# Fitting a minibinder to a Brevundimonas DUF6950 protein

A protein surface that mixes greasy side chains with charges and exposed backbone poses an awkward problem: a binder has to cover the nonpolar parts without stranding polar groups away from water. This site on a DUF6950 domain-containing protein from Brevundimonas is such a surface, with tryptophan, methionine and tyrosine alongside serine, arginine and aspartate.

The target sequence: MNIWDERVRVAQQCAARFIGKPLDFKQYDCVRQARYVMHLRKQSTGLLKGVKWGSEAGAYRAMRKLGFASLIDGVDAAGLLAIPFSMIRPADLVAMPGDDAFGCSIGVYLGDGYVSGYQDGADVGVSIKLAPDFVPLKVWMV

The starting minibinder, 81 residues long: ARREIEAYLERNPEARRRFEEVMEQARRMGIFDPYEPASLRQLGLNILRVIDPGGRLSDEEFELYKRGLVELVAEELRRAA

A model of the two together, with the target as the first chain:
């Protein structure tokens, strides 16, 4: 399997696991989705490493306990390479504008302008079609 | 389709500049496979988002330029190899 087919496969596995699942800070949230993709790509799984949570408030406290002001800081600390949005490929991480408490919502790029993540006002994982004028807060190579 | 995107870039200097920037970055990083069709299509889509940041292209123009970009990016990446 070439690297491109592997990235597509990882993105599809991520979608199969998280899309359609209710947001649940014990098992289905954006941090766990990002960790899952990092694991499948055999990258660091250091995103919020060493802390546990089971609620939104718990996740916020966990992030703050590690000294991070935002999830962007958390992903940077996990050692992934930041890249321009124009270099994005399937399985890469996208920091999407979102919750003020976390600074962003982390999504997984699926290819063809779609991201696996959580929409504003929806408590379930969805495939989000990115608007033509979409600007991410940050993108990382996985 | 290639002629149409080339004409678009000729009449839109800012879009041409952004196209060239993306191609230079893609060559430097070497992460797009110039012989993998899906890789070329994704890079072409990435370029479309940069050259038409306001989403002003019609659906017909978008699809036409997307097809033309696949050919153009393939040539540009293979030339650097």
């Amino acid at each position: 399997m070439n690297i491109w087919d592997e990235r597509v496969r990882v993105a599809q596995q991520c979608a199969a696991r998280f899309i359609g699942k209710p947001l649940d800070f014990k098992q289905y949230d954006c941090v766990r989705q990002a960790r899952y993709v990092m694991h499948l790509r055999k990258q660091s799984t250091g995103l919020l490493k060493g802390v546990k949570w089971g609620s939104e408030a718990g996740a916020y406290r966990a992030m703050r306990k590690l000294g991070f002001a935002s999830l962007i800081d958390g992903v940077d600390a996990a050692g992934l390479l930041a890249i321009p949005f124009s270099m994005i490929r399937p399985a890469d991480l996208v920091a999407m504008p979102g919750d003020d408490a976390f600074g962003c919502s982390i999504g997984v790029y699926l290819g063809d302008g779609y991201v696996s993540g959580y929409q504003d006002g929806a408590d379930v994982g969805v495939s989000i079609k990115l608007a033509p004028d979409f600007v991410p807060l940050k993108v990382w190579m996985v | 389709a290639r002629r149409e995107i080339e004409a678009y870039l000729e009449r839109n200097p800012e879009a041409r500049r952004r196209f060239e920037e993306v191609m230079e970055q893609a060559r430097r990083m070497g992460i797009f496979d110039p012989y993998e069709p899906a890789s070329l299509r994704q890079l072409g889509l990435n370029i479309l988002r940069v050259i038409d940041p306001g989403g002003r292209l019609s659906d017909e123009e978008f699809e036409l330029y997307k097809r033309g970009l696949v050919e153009l990016v393939a040539e540009e990446l293979r030339r650097a190899a």

At each step, a script made one or more substitutions in the current lead, meaning the best design up to that point. All structures and effects on binding described here came from computational prediction, not from laboratory measurement.

## The polar middle of helix 3

The first step put glutamate in place of the binder's Gln42. This helix 3 residue lay against target Trp4 and Tyr109, and hydrogen-bonded to that tyrosine and to the backbone of target Asp112. The variant was predicted to bind more strongly than the starting design and became the current lead.

Glu42 kept those contacts and added target Gly111, while the binder's Arg49 moved its hydrogen bonding from the backbone of target Leu130 and Ala131 to Tyr109. A carboxylate may be the better hydrogen-bond acceptor here.

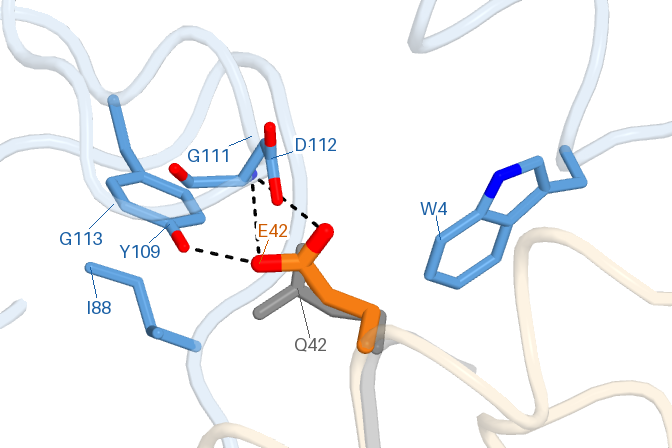
Glutamate in place of Gln42, with the old side chain gray, the new one orange, and target Trp4, Tyr109, Gly111 and Asp112 blue. Here and below, any dashes link polar atoms that lie close in one sampled model; some don't hold up in repeat predictions, and the text doesn't count them.

Next came aspartate in place of the binder's Asn46, which touched target Ser86 and hydrogen-bonded to the backbone of target Ser86 and Ile88. Following this substitution, the binder was expected to hold far less tightly. No reliable bound arrangement emerged. Aspartate has asparagine's shape but lacks its hydrogen-bond donor, which the target backbone probably needed.

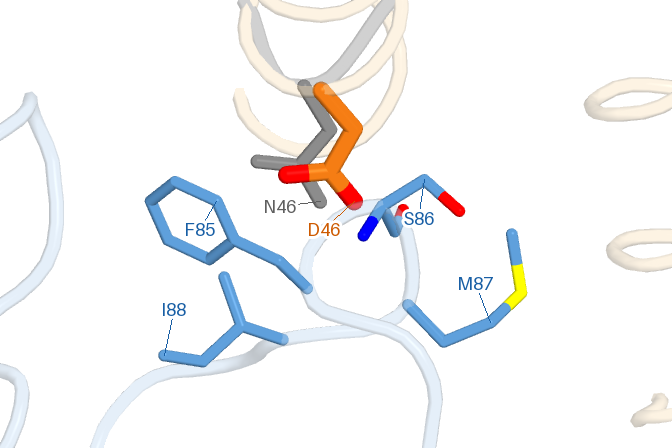
Aspartate in place of Asn46, overlaid on the earlier pose beside target Ser86, Met87 and Ile88.

The third step combined proline in place of Asp33, a binder loop residue with no lasting target contact, and alanine in place of Glu42, the partner of target Tyr109 and Asp112. Affinity was estimated to be far below the current lead's, and the binder could not be placed with confidence. Losing the glutamate's hydrogen bonds is a plausible cause, though proline may also have distorted the loop.

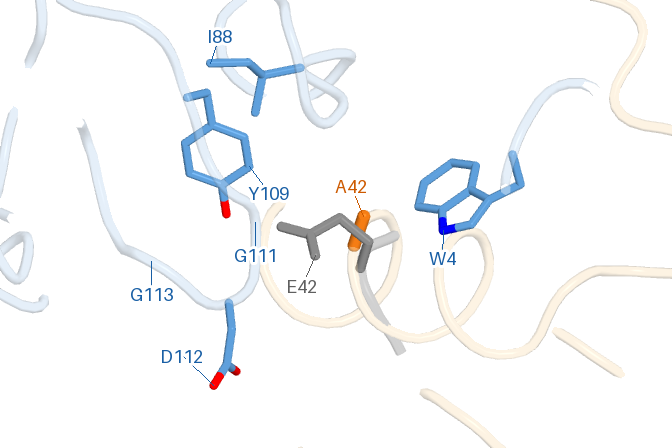
Alanine in place of Glu42, overlaid on the earlier pose near target Trp4, Tyr109 and Asp112.

Arginine in place of the same Glu42 was then paired with aspartate in place of Glu36, a binder loop residue that touched target Trp4 and lay near the like charge of target Asp5. Assessed for binding, this variant was computed to be much weaker than the current lead. Its position on the target was uncertain. A long cation would seem ill suited to a site that accommodated glutamate, but the two substitutions were not separated.

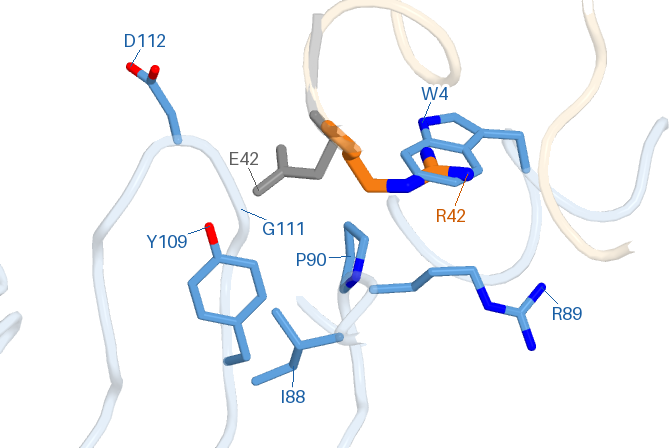
Arginine in place of Glu42, overlaid on the earlier pose near target Trp4, Arg89, Tyr109 and Asp112.

## Around the target's Trp4 and Met87

The fifth step put alanine in place of the binder's Ser39, which rested on target Trp4 from helix 3. With this change, the binder was predicted to bind more tightly, and Ala39 joined Glu42 in the current lead.

The alanine touched the same tryptophan, so the contacts alone did not explain the gain. Alanine favors helices, and shedding a hydroxyl may have made it cheaper to exclude water beside the ring.

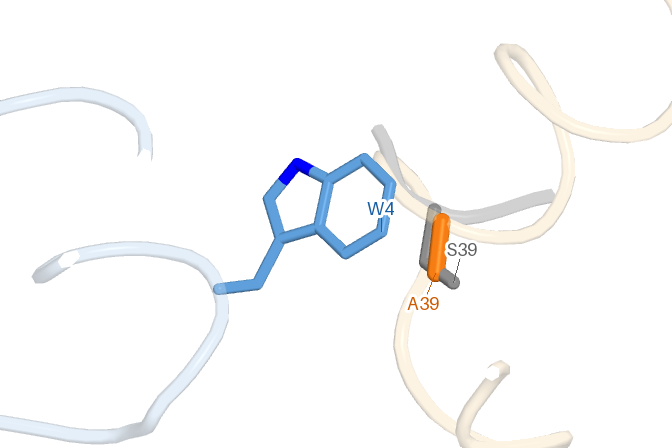
Alanine in place of Ser39, beside target Trp4.

On the binder's helix 2, methionine went in place of Ala26, which sat against target Met87. The estimated affinity was far lower than the current lead's. The prediction gave no trustworthy complex, perhaps because the helix approached the target too closely to admit a long side chain.

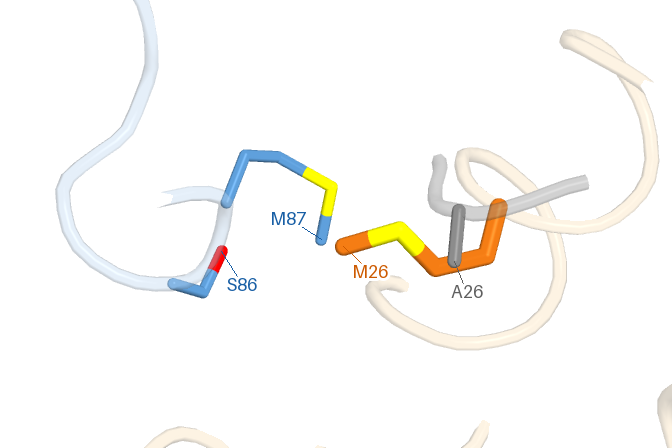
Methionine in place of Ala26, overlaid on the earlier pose beside target Ser86 and Met87.

Methionine was next tried in place of Phe32, a binder loop residue in contact with target Trp4, Met87 and Arg89. In the model, this variant bound less strongly than the current lead.

Met32 reached the same neighbors. Elsewhere, binder Gln25 gained a hydrogen bond to target Ser86, and binder Arg49 lost its bond to target Tyr109. A flexible chain probably filled this space less well than a flat, rigid ring.

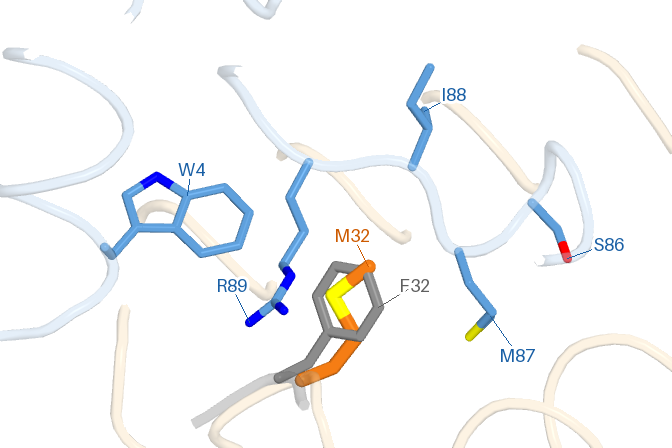
Methionine in place of Phe32, among target Trp4, Met87 and Arg89.

## The flanks of the interface

The eighth step put valine in place of binder Ile31 and lysine in place of binder Arg49. Ile31 touched target Arg89 and Met141 and made a backbone hydrogen bond to that arginine; Arg49 lay against target Phe85 and hydrogen-bonded to target Tyr109. After these substitutions, the binder was expected to bind less tightly.

Lys49 retained the arginine's contacts, and binder Gln25 gained a hydrogen bond to target Ser86. Val31 held on to target Arg89 but fell short of Met141. That lost packing may have mattered, although the lysine could have contributed too.

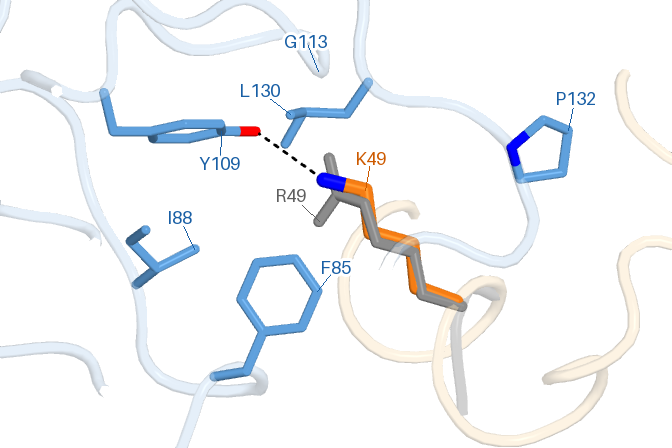
Lysine in place of Arg49, near target Phe85 and Tyr109.

Glutamine in place of binder Met29, which nestled against target Ile83 and Met87, came together with aspartate in place of binder Glu36, which now hydrogen-bonded to target Asn2 and touched Trp4. Affinity was estimated to be far below that of the current lead, with no dependable binding geometry. A polar amide may have suited the greasy patch poorly, or the shorter acid may have missed its partners.

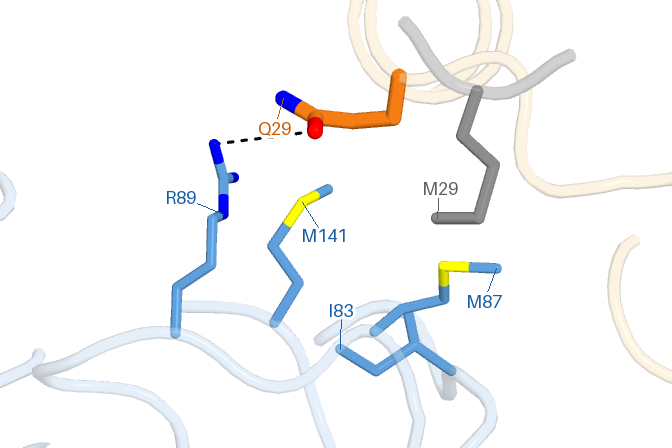
Glutamine in place of Met29, near target Ile83, Met87 and Met141.

The tenth step put glutamate in place of binder Arg49, the neighbor of target Phe85 and Tyr109. This variant was predicted to bind much less strongly than the current lead, and it found no convincing placement. Reversing the charge likely disrupted the arginine's interactions while adding an acid to a helix that already faced target Asp112.

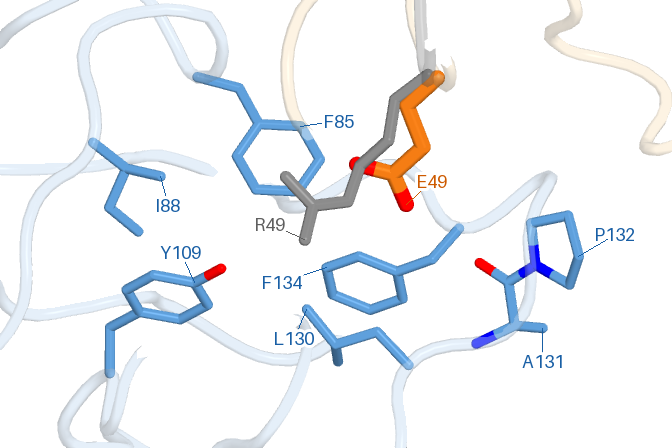
Glutamate in place of Arg49, overlaid on the earlier pose near target Phe85, Tyr109 and Pro132.

Then came threonine in place of binder Gln25, which touched target Pro84 and Met87, with alanine in place of binder Leu45, which leaned on target Asp112. Following these substitutions, the binder was expected to bind more tightly. Both were carried into the current lead.

Thr25 touched only target Met87, Ala45 made no persistent contact, and binder Val50 now met target Ser86. Smaller side chains may have let the helices settle better, or removing leucine may have uncovered a charge that preferred water. Neither substitution was tested alone.

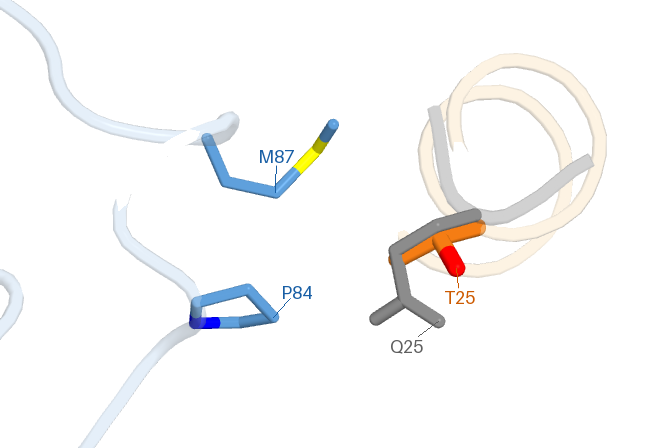
Threonine in place of Gln25, beside target Pro84 and Met87.

## Helix 3 opposite the target tryptophan

The twelfth step put leucine in place of binder Ala39, which lay against target Trp4. The variant's estimated affinity was far lower than the current lead's.

The binder shifted, leaving Leu39 without a steady partner. Its Ile31 lost target Met141, its Phe32 lost target Trp4, and its Glu42 lost the hydrogen bond to target Tyr109. Leucine was apparently too bulky for the original fit.

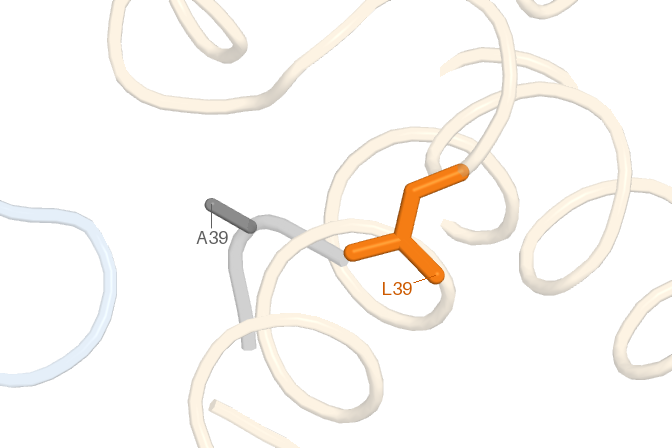
Leucine in place of Ala39, with the old binder overlaid on the new pose and no target residue near enough to draw.

Isoleucine in place of that same Ala39 was combined with lysine in place of Pro53, a binder loop residue that only grazed target Asp133. Binding was computed to be much weaker than for the current lead, and no clear docking arrangement resulted. Crowding at position 39 would agree with the leucine result, but replacing the proline could also have loosened its loop.

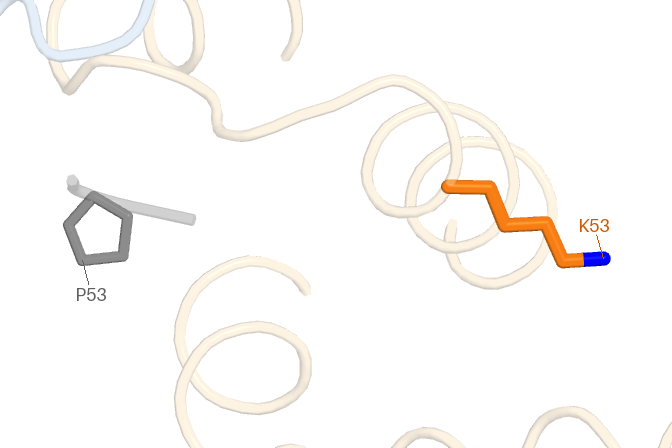
Lysine in place of Pro53, overlaid on the earlier pose with no target residue near enough to draw.

## Helix 2 and the adjoining loop

Histidine went in place of binder Met29, which spanned target Ile83 and Met87. With this substitution, the binder was predicted to hold less tightly. His29 kept target Met87 but missed Ile83, and binder Ile31 lost target Met141. The stiffer, more polar ring probably followed this nonpolar surface less closely.

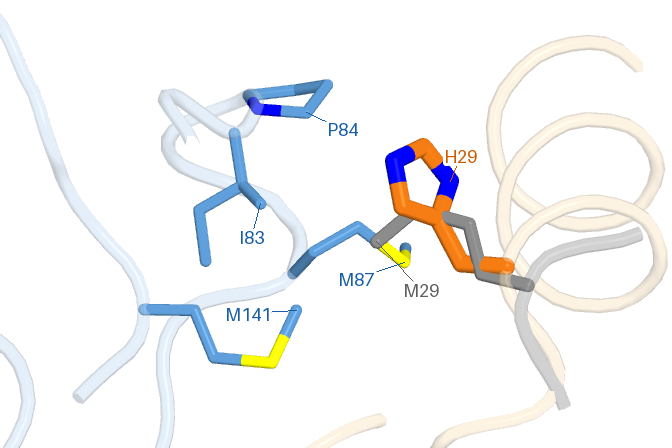
Histidine in place of Met29, near target Ile83, Met87 and Met141.

The fifteenth step revisited methionine in place of binder Phe32, now with Thr25 and Ala45 present. The phenylalanine still bridged target Trp4, Met87 and Arg89. Affinity was estimated to be far below the current lead's.

This time Met32 missed the tryptophan while keeping its other partners. Binder Val50 also lost target Ser86, and Lys66 on the binder's helix 4 lost a salt bridge to target Asp112. The cost of a substitution can evidently depend on the surrounding sequence.

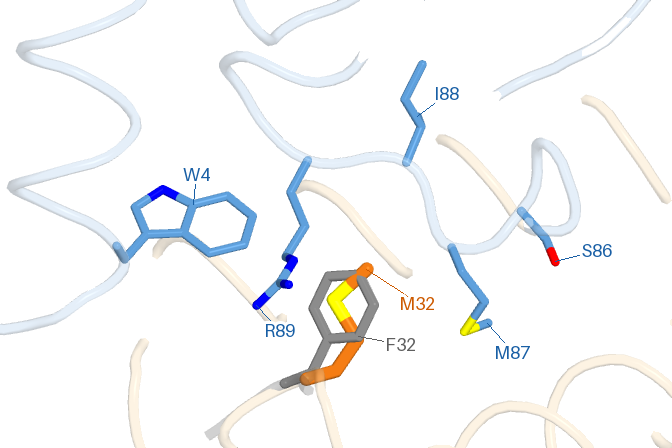
Methionine in place of Phe32, with target Trp4, Ser86, Met87 and Arg89.

Methionine in place of Phe32 was then joined by glutamate in place of binder Ala38, another neighbor of target Trp4. In the model, the variant bound far less strongly than the current lead. Glu38 touched the tryptophan, but the same contacts disappeared as with Met32 alone, suggesting that it could not compensate for the missing ring.

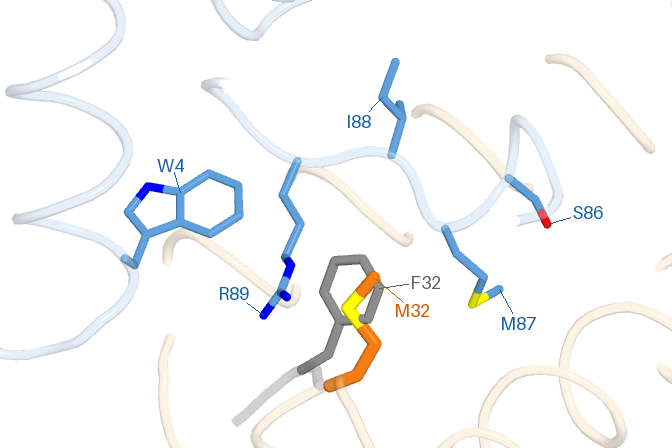
Methionine in place of Phe32 in the paired variant, among target Trp4, Met87 and Arg89.

## Along the binding face of helix 3

Another step put aspartate in place of binder Ala39, facing target Trp4. Following this change, the binder was expected to bind much less tightly. Asp39 merely brushed the tryptophan, binder Phe32 and Glu36 lost contact with it, and binder Ile31 parted from target Met141. A carboxylate is costly to strip of water, which probably discouraged close packing against the ring.

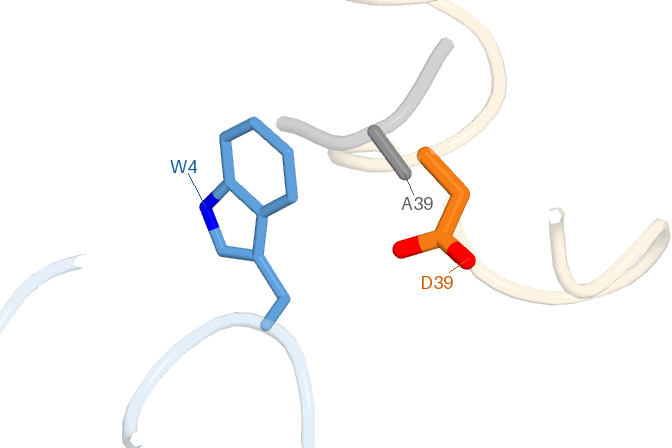
Aspartate in place of Ala39, beside target Trp4.

Leucine went in place of binder Asn46, the hydrogen-bond partner of the target backbone at Ser86 and Ile88. Estimated affinity was far lower than the current lead's, and the complex could not be modelled reliably. Like aspartate, leucine has no side-chain donor, supporting the inference that this position depended on one.

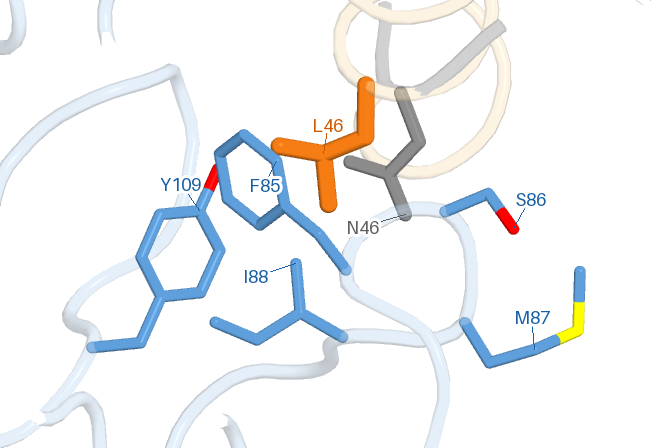
Leucine in place of Asn46, overlaid on the earlier pose near target Ser86, Ile88 and Tyr109.

## What this target wants from a binder

The best design overall came from the eleventh step and carried Thr25, Ala39, Glu42 and Ala45. It was predicted to bind far better than the start, with a confidently modelled interface.

Its sequence: ARREIEAYLERNPEARRRFEEVMETARRMGIFDPYEPAALRELGANILRVIDPGGRLSDEEFELYKRGLVELVAEELRRAA

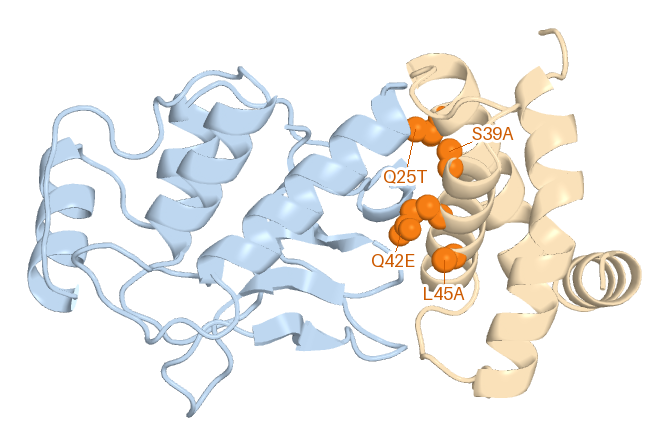
The whole final complex, with the target pale blue, the binder pale orange, and side chains that differ from the start as orange spheres.

The predictions favored a nonpolar cover over target Trp4, Ile83, Met87 and Met141. On the binder, that meant an aromatic ring at 32, flexible methionine at 29 and, less certainly, isoleucine at 31. Alanine was preferred at the close approaches, 26 and 39. Smaller residues at 25 and 45 helped as a pair.

For the polar contacts, the predictions favored binder glutamate at 42, facing target Tyr109 and the Asp112 backbone, and asparagine at 46, meeting the target backbone at Ser86 and Ile88. They also supported keeping binder arginine at 49 beside target Phe85. The binder changes to avoid, by the same predictions, were bulk at 26 or 39, an acid at 39, 46 or 49, a polar residue at 29, and loss of the ring at 32 or the amide at 46.